# Design review: a minibinder for a cyanobacterial metal-binding protein

The surface covered by this binder centred on a hydrophobic strand and its neighbouring loops in a metal-binding protein from Cyanophyceae.

Target sequence: MRDCAKKHREKNKMTQHKLFVCTLCRFSKTEKEHEGLRGGQHLFNALSKKLEGLGDRLQIEPVRCMAACDRACVVAFTGANKLTFIFSDLRPLEATPEIWQFSRQYLEHPTGAVPYQERPEAIRQKLFVVLPPSPNPL

Starting binder, 93 residues: NWVVKREENPDYYIIKLSRRVKTLAEMRREFDRALAELRKIPGLRFESSVKDSPDPEAYVFRGKGLLVIAFTGPDGDSYRVNVRFFIRKPKSQ

Backbone model:
Amino acid sequence: MRDCAKKHREKNKMTQHKLFVCTLCRFSKTEKEHEGLRGGQHLFNALSKKLEGLGDRLQIEPVRCMAACDRACVVAFTGANKLTFIFSDLRPLEATPEIWQFSRQYLEHPTGAVPYQERPEAIRQKLFVVLPPSPNPL
Amino acid sequence: NWVVKREENPDYYIIKLSRRVKTLAEMRREFDRALAELRKIPGLRFESSVKDSPDPEAYVFRGKGLLVIAFTGPDGDSYRVNVRFFIRKPKSQ
């Protein structure tokens, strides 16, 4: 009985979700950087602050994103046995509220399959791809 | 014309194919053609797909040490057809 809280934290840690943010994305079509930072770095910093309350369930990680850099900015949601959602064309100074909102929906949904009509309106048109769960790497 | 890009990380070689087309009809035709070609590859089997309109379609194929993802989507006022191959690197054992 005394281990119920510890088991709960260990289960949460084992079902950790990730939000990858491409930090090398351009700020805009005309600017690589704004105030000395790339668009992806602005977005990463803002998301790290806004989503810090989700730290037990969602880890935010920087990555290089080669495939969609021309569609900056890019983030990817993934978790064990959940669909992977990759969003593109995110505006670095404006996207944090809808990404925060989607983060909560994604965490709560058992398979990550957040219905289209429930998603924040601002990101519905920005979905680059949804991938099936991949419980094992190749 | 298909654009080919090559990448790698510690675990995988990654080959990215993409083609931009102007119309939805062209996208459907080129996507269906790409899926047909993937089905011909020996040892590559269809595993799963996500086809929940209005989301972009994605098909996953798996082989020994190989994962292939074919997917579509709008691209501004055009469309894209994408195929990504993930090829596991040999382990050093």

The target strand comprised F128, V129, V130 and L131, flanked by L127 and P132. Around it lay loops bearing A67, D70, R71, Y116 and R119, and a tail ending at L138.

All structures and binding effects here were computed, and only experiments could confirm them. Each mutant was compared with the template, meaning the best design up to that point.

## L67K

Binder L67, on strand 5, rested against target L138 and was changed to lysine. Think of L67K as a large downgrade to predicted binding. The mutant could not be placed reliably on the target, so its contacts were unknown. Putting a charge into a leucine-to-leucine contact may have been the cost. The change was dropped.

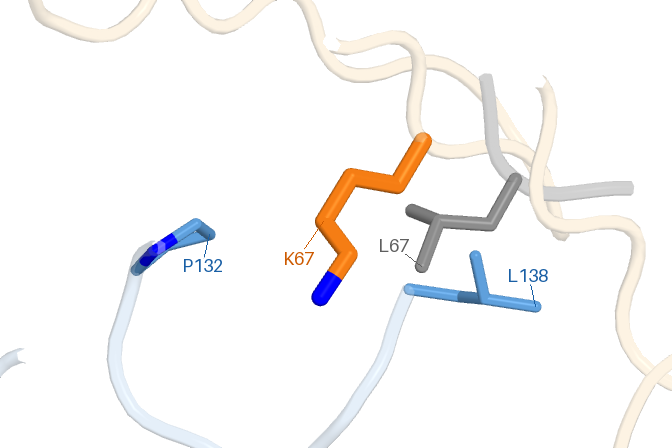
L67K beside target P132 and L138, with the old side chain gray, the new one orange and target residues blue. Only one of the repeated predictions is pictured each time, with dashes for its possible hydrogen bonds; the text follows the consensus of the predictions, so the two can differ.

## R62Y

Tyrosine replaced binder R62, on strand 4, which grazed target S134, N136 and L138. R62Y was likely a setback for modelled binding, and arginine stayed. The resulting complex was too uncertain to show whether the lost charge or the added ring was responsible.

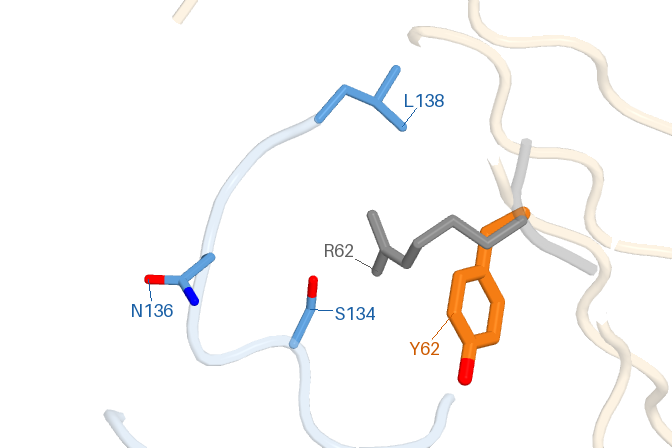
R62Y laid onto the template's pose, with target S134, N136 and L138.

## F71I

Binder F71, on strand 5, lay against target F128 and V129 and became isoleucine. With F71I, the binder's predicted hold on the target tightened greatly, and this mutant became the template.

I71 kept both contacts. Elsewhere, binder K16 gained a salt bridge with target D70 and a hydrogen bond to the backbone of A67, while binder R80 gained one to the backbone of target F128. The smaller, still hydrophobic side chain may have let the binder settle closer, bringing these polar groups within reach.

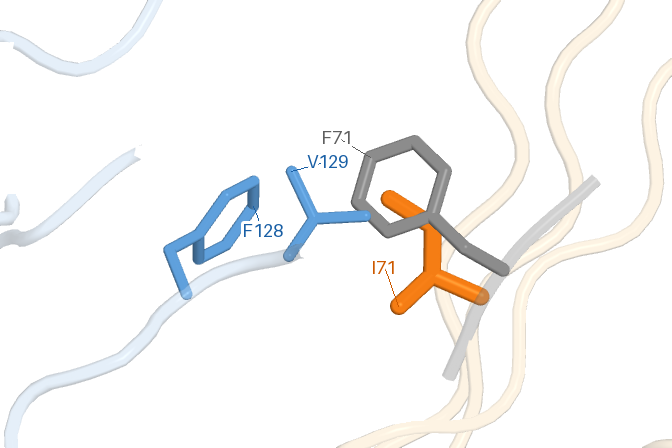
F71I with target F128 and V129.

## R62K

Binder R62, now brushing target N136 and P137, was changed to lysine. Edited this way, the binder was expected to bind about as strongly, and the template stood. K62 brushed only N136. Binder K16 lost its hydrogen bond to target A67, and binder R84 its contact with target F128, at no evident cost. Another long, positive side chain seemed an adequate substitute.

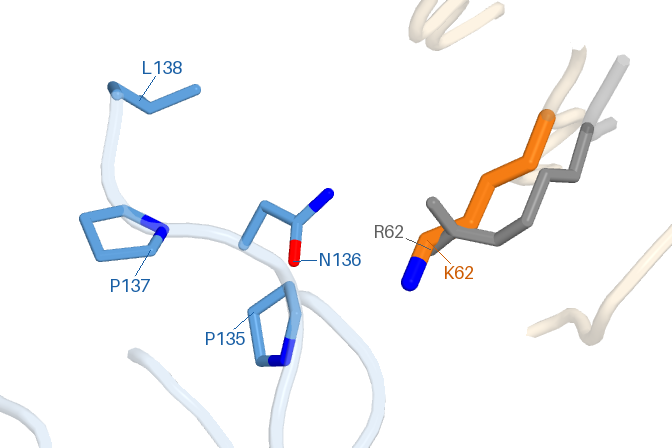
R62K with target P135, N136, P137 and L138.

## I71T

Threonine replaced binder I71, which touched target F128 and V129. I71T amounted to a downgrade in computed binding and was not kept. T71 retained V129 but lost F128. Both side chains are beta-branched and suit a strand, so the difference probably lay in threonine's smaller size and polar hydroxyl.

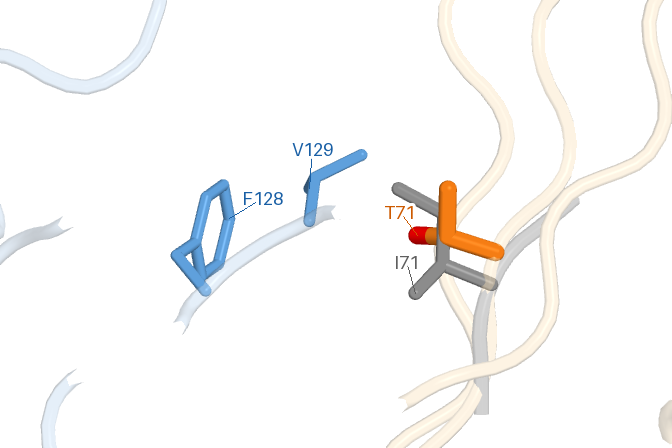
I71T with target F128 and V129.

## D75T

Binder D75, on strand 5, formed a salt bridge with target R71 and was changed to threonine. The prediction made D75T a likely setback, so aspartate remained. The neutral T75 only skimmed R71. Binder R80 also sat near that target arginine, and the aspartate may have eased their repulsion as well as supplying a salt bridge.

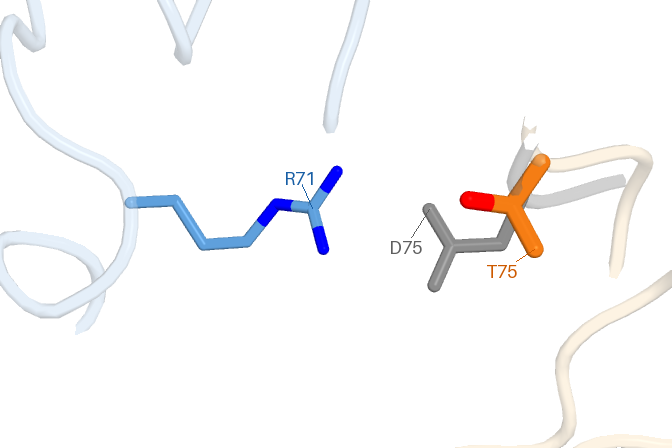
D75T with target R71.

## R62T

Binder R62, in light contact with target N136 and P137, became threonine. With R62T, the modelled hold on the target loosened, and the change was discarded.

T62 made no lasting contact. The same two contacts vanished as with lysine, along with that between binder Y12 and target L138. Since lysine was tolerated and neither tyrosine nor threonine was, this position appeared to prefer a long, positive side chain, perhaps because the target's terminal carboxylate lay nearby.

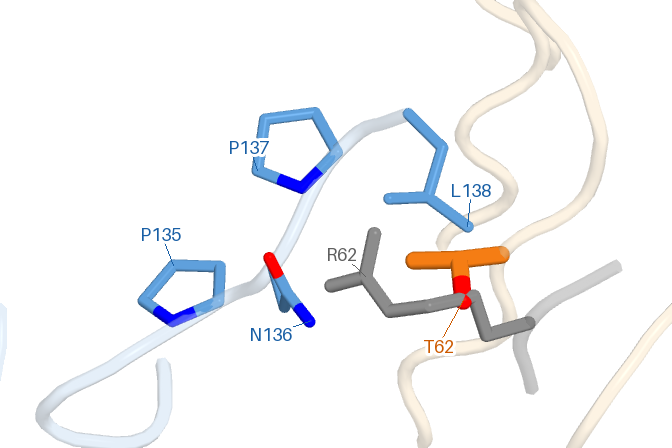
R62T with target P135, N136, P137 and L138.

## P54L

Leucine replaced binder P54, a loop residue resting on target Y116. So edited, the binder was predicted to bind much less strongly, and proline was retained. L54 still touched Y116, so the contacts did not explain the loss. Proline restricts the backbone and may have held the loop in shape.

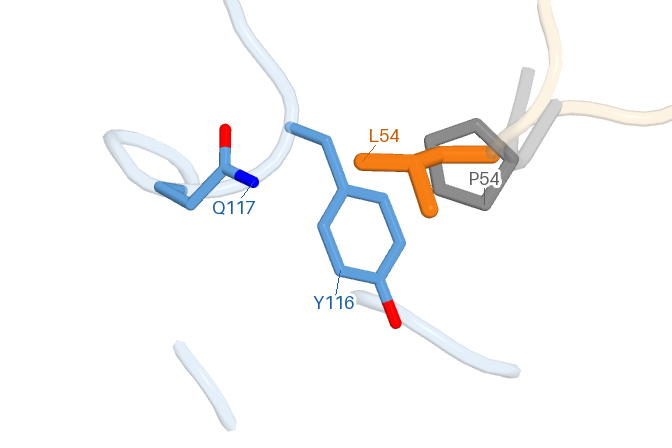
P54L with target Y116 and Q117.

## Y12N

Binder Y12, on strand 2, leaned on target L138 and was changed to asparagine. Think of Y12N as a downgrade to expected binding; it was not carried forward. N12 had no persistent target contact, although binder P10 picked up target R64. The short, polar amide probably could not replace an aromatic ring against leucine.

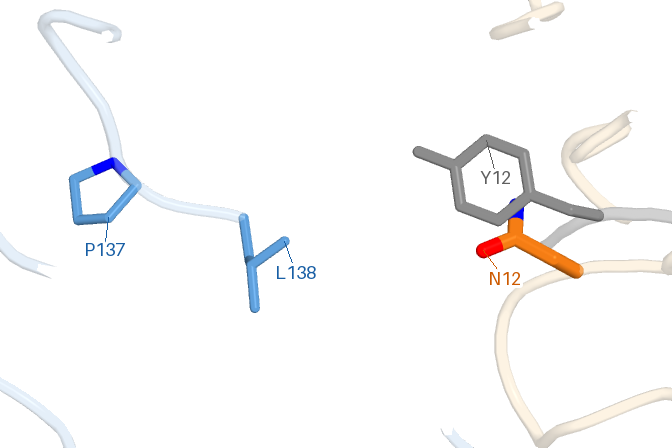
Y12N with target P137 and L138.

## D52E

Binder D52, on strand 3, had no regular partner on the target and was lengthened to glutamate. D52E was likely an improvement in predicted binding, and it entered the template. E52 also lacked a partner, while binder N82 took over from binder R84 against target F128. A subtle repositioning was possible, but the contacts gave no clear explanation.

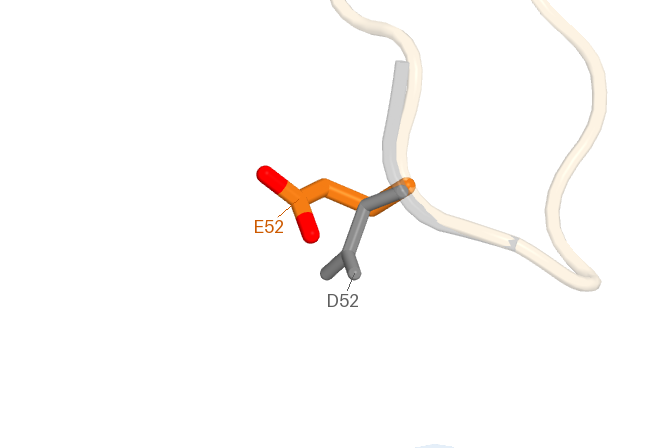
D52E, with no target residue close enough to be drawn.

## S48G, V50H and P56Q

Three binder residues changed together. On strand 3, S48 had touched target P132, and V50 had touched target V130, L131 and P132. On strand 4, P56 had rested on target L127 and F128. With S48G, V50H and P56Q, the computed hold tightened, and all three were carried forward.

G48 only grazed P132, while H50 lay against target L83, V130 and P132. Q56 kept L127 and hydrogen-bonded to the backbone of both L127 and F128. Binder E52 now formed a salt bridge with target R119 and touched L127 and V130. Three binder-to-target contacts disappeared: Y12 with L138, P54 with Y116, and the D55 salt bridge with R119.

Unlike proline, glutamine can donate hydrogen bonds, which plausibly suited exposed target backbone. No change was tested alone, however, so the gain belonged to the set.

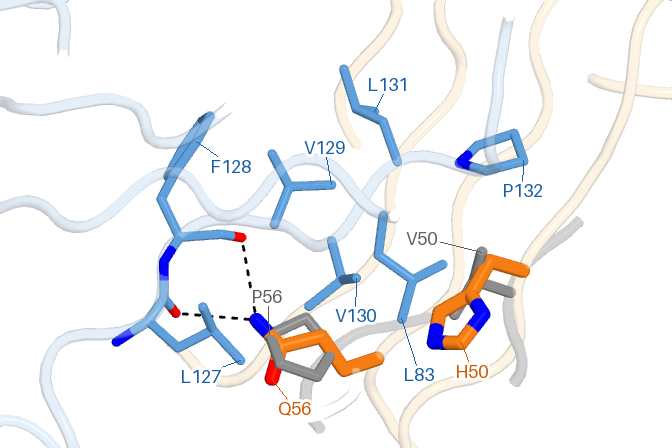
V50H and P56Q with target L83 and L127 through P132.

## E7Y

Tyrosine replaced binder E7, on strand 1, which had no lasting target contact in this template. The edited binder was expected to bind about as strongly, and E7 stayed. Y7 reached target C65 and A67, and binder A58 met target L131, but binder Q56 no longer packed against target L127. These gains and losses may have cancelled.

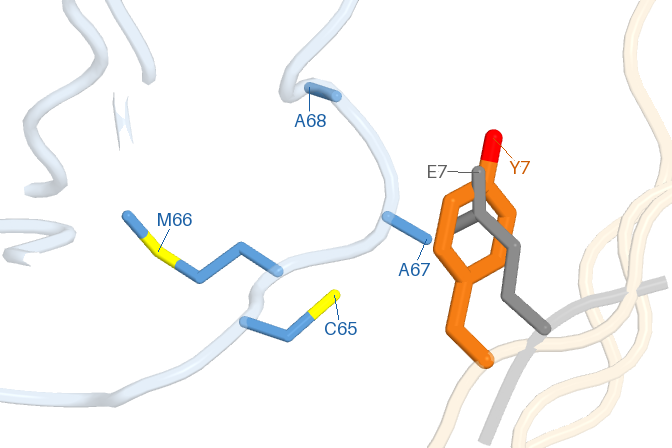
E7Y with target C65, M66, A67 and A68.

## K5H, I14V and Q56W

Binder K5 and I14, on strands 1 and 2, had lightly touched target D70 and A67 respectively. Binder Q56 had bonded to the target backbone at L127 and F128. Together, K5H, I14V and Q56W were a large downgrade to predicted binding, and none was kept.

H5 and V14 fell out of steady contact. W56 touched L127 without the hydrogen bonds, and binder R80 stopped packing against target F128. Losing those bonds was a plausible cause, though the other two changes could have contributed.

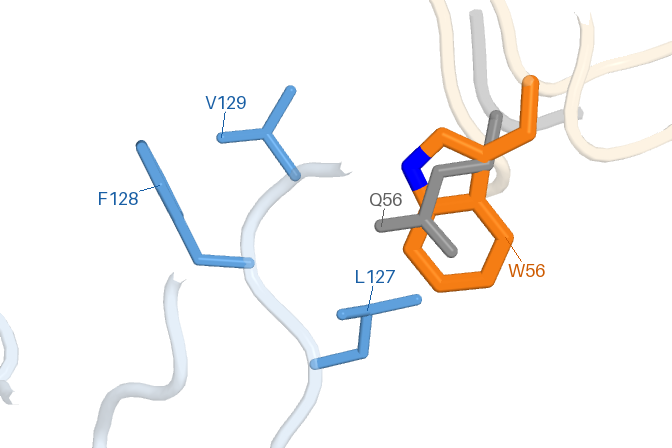
Q56W with target L127, F128 and V129.

## E7M, Q56M and I69Y

This mutant changed the binder's unengaged E7, its hydrogen-bonding Q56, and I69, which sat on strand 5 against target L131. E7M, Q56M and I69Y were likely a setback for computed binding, leaving the template as it was.

M7 reached target A67, M56 covered target L127, F128 and V129, and Y69 kept L131, which binder A58 also met. Despite the added packing, the backbone hydrogen bonds were again missing. Both mutants lacking Q56 thus hinted at its value, although neither isolated it.

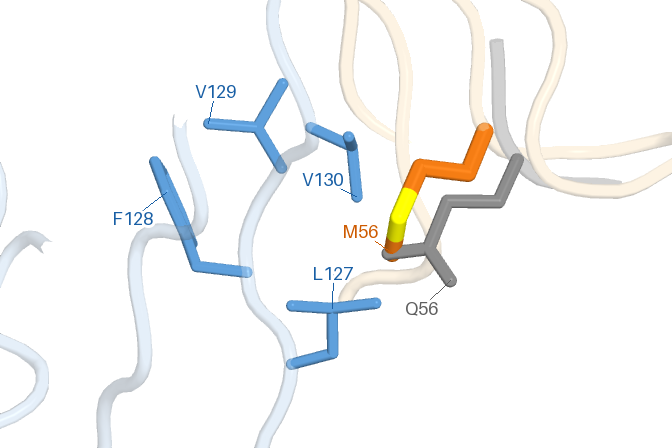
Q56M with target L127, F128, V129 and V130.

## D55E

Binder D55, a loop residue that no longer had a target partner, became glutamate. With D55E, the predicted hold was essentially unchanged, and aspartate stayed. E55 found no partner either, so extra length with the same charge probably mattered little.

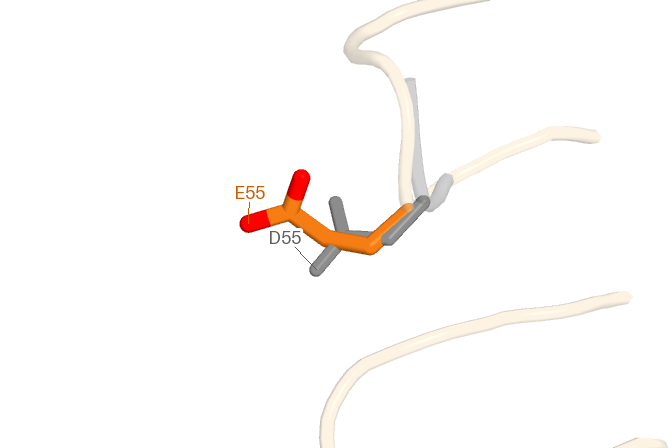
D55E, with no target residue near enough to be drawn.

## R45V

Valine replaced binder R45, on strand 3, which made no sustained target contact. After this change, the binder was expected to bind about as strongly, and the template was retained. V45 was likewise unengaged, consistent with a position outside the interface.

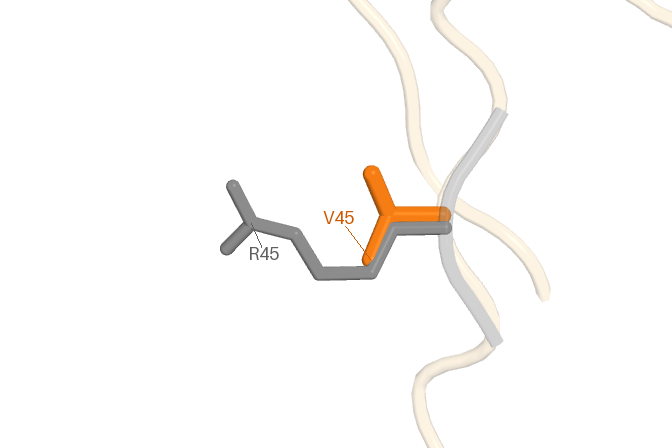
R45V, with no target residue within drawing range.

## The final design

The best design carried S48G, V50H, D52E, P56Q and F71I. It was predicted to bind far better than the starting binder, and its interface was modelled with confidence.

Final sequence: NWVVKREENPDYYIIKLSRRVKTLAEMRREFDRALAELRKIPGLRFEGSHKESPDQEAYVFRGKGLLVIAITGPDGDSYRVNVRFFIRKPKSQ

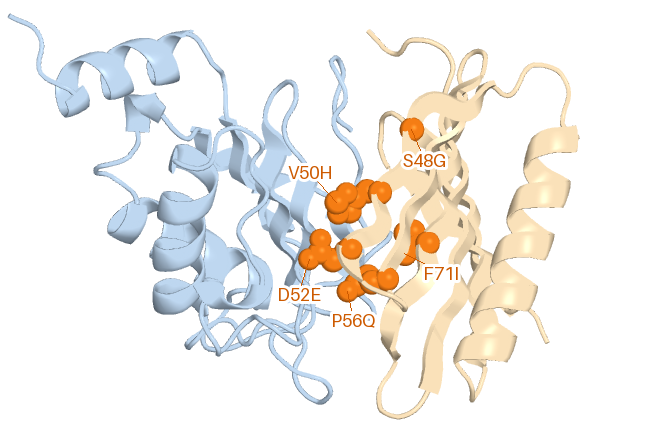
The final complex, with the target pale blue, the binder pale orange and side chains that differ from the start as orange spheres.

## What this target wants from a binder

The predictions favored hydrophobic cover along the target strand: binder I71 on F128 and V129, I69 on L131, and V60 on the adjoining P132, with binder H50 spanning target L83, V130 and P132. At position 71, a medium aliphatic side chain fared better than either phenylalanine or threonine.

Around that patch, they favored polar partners. Binder Q56 and R80 hydrogen-bonded to the target backbone, while binder K16, E52 and D75 paired with target D70, R119 and R71 respectively. Binder position 62 did best with arginine or lysine.

They argued against lysine at binder position 67, removing the charge at 75, and combinations that traded Q56 for a hydrophobic residue. Binder P54 and Y12 were also worth keeping when tested, although their contacts later disappeared. Extra packing alone did not reliably improve predicted binding.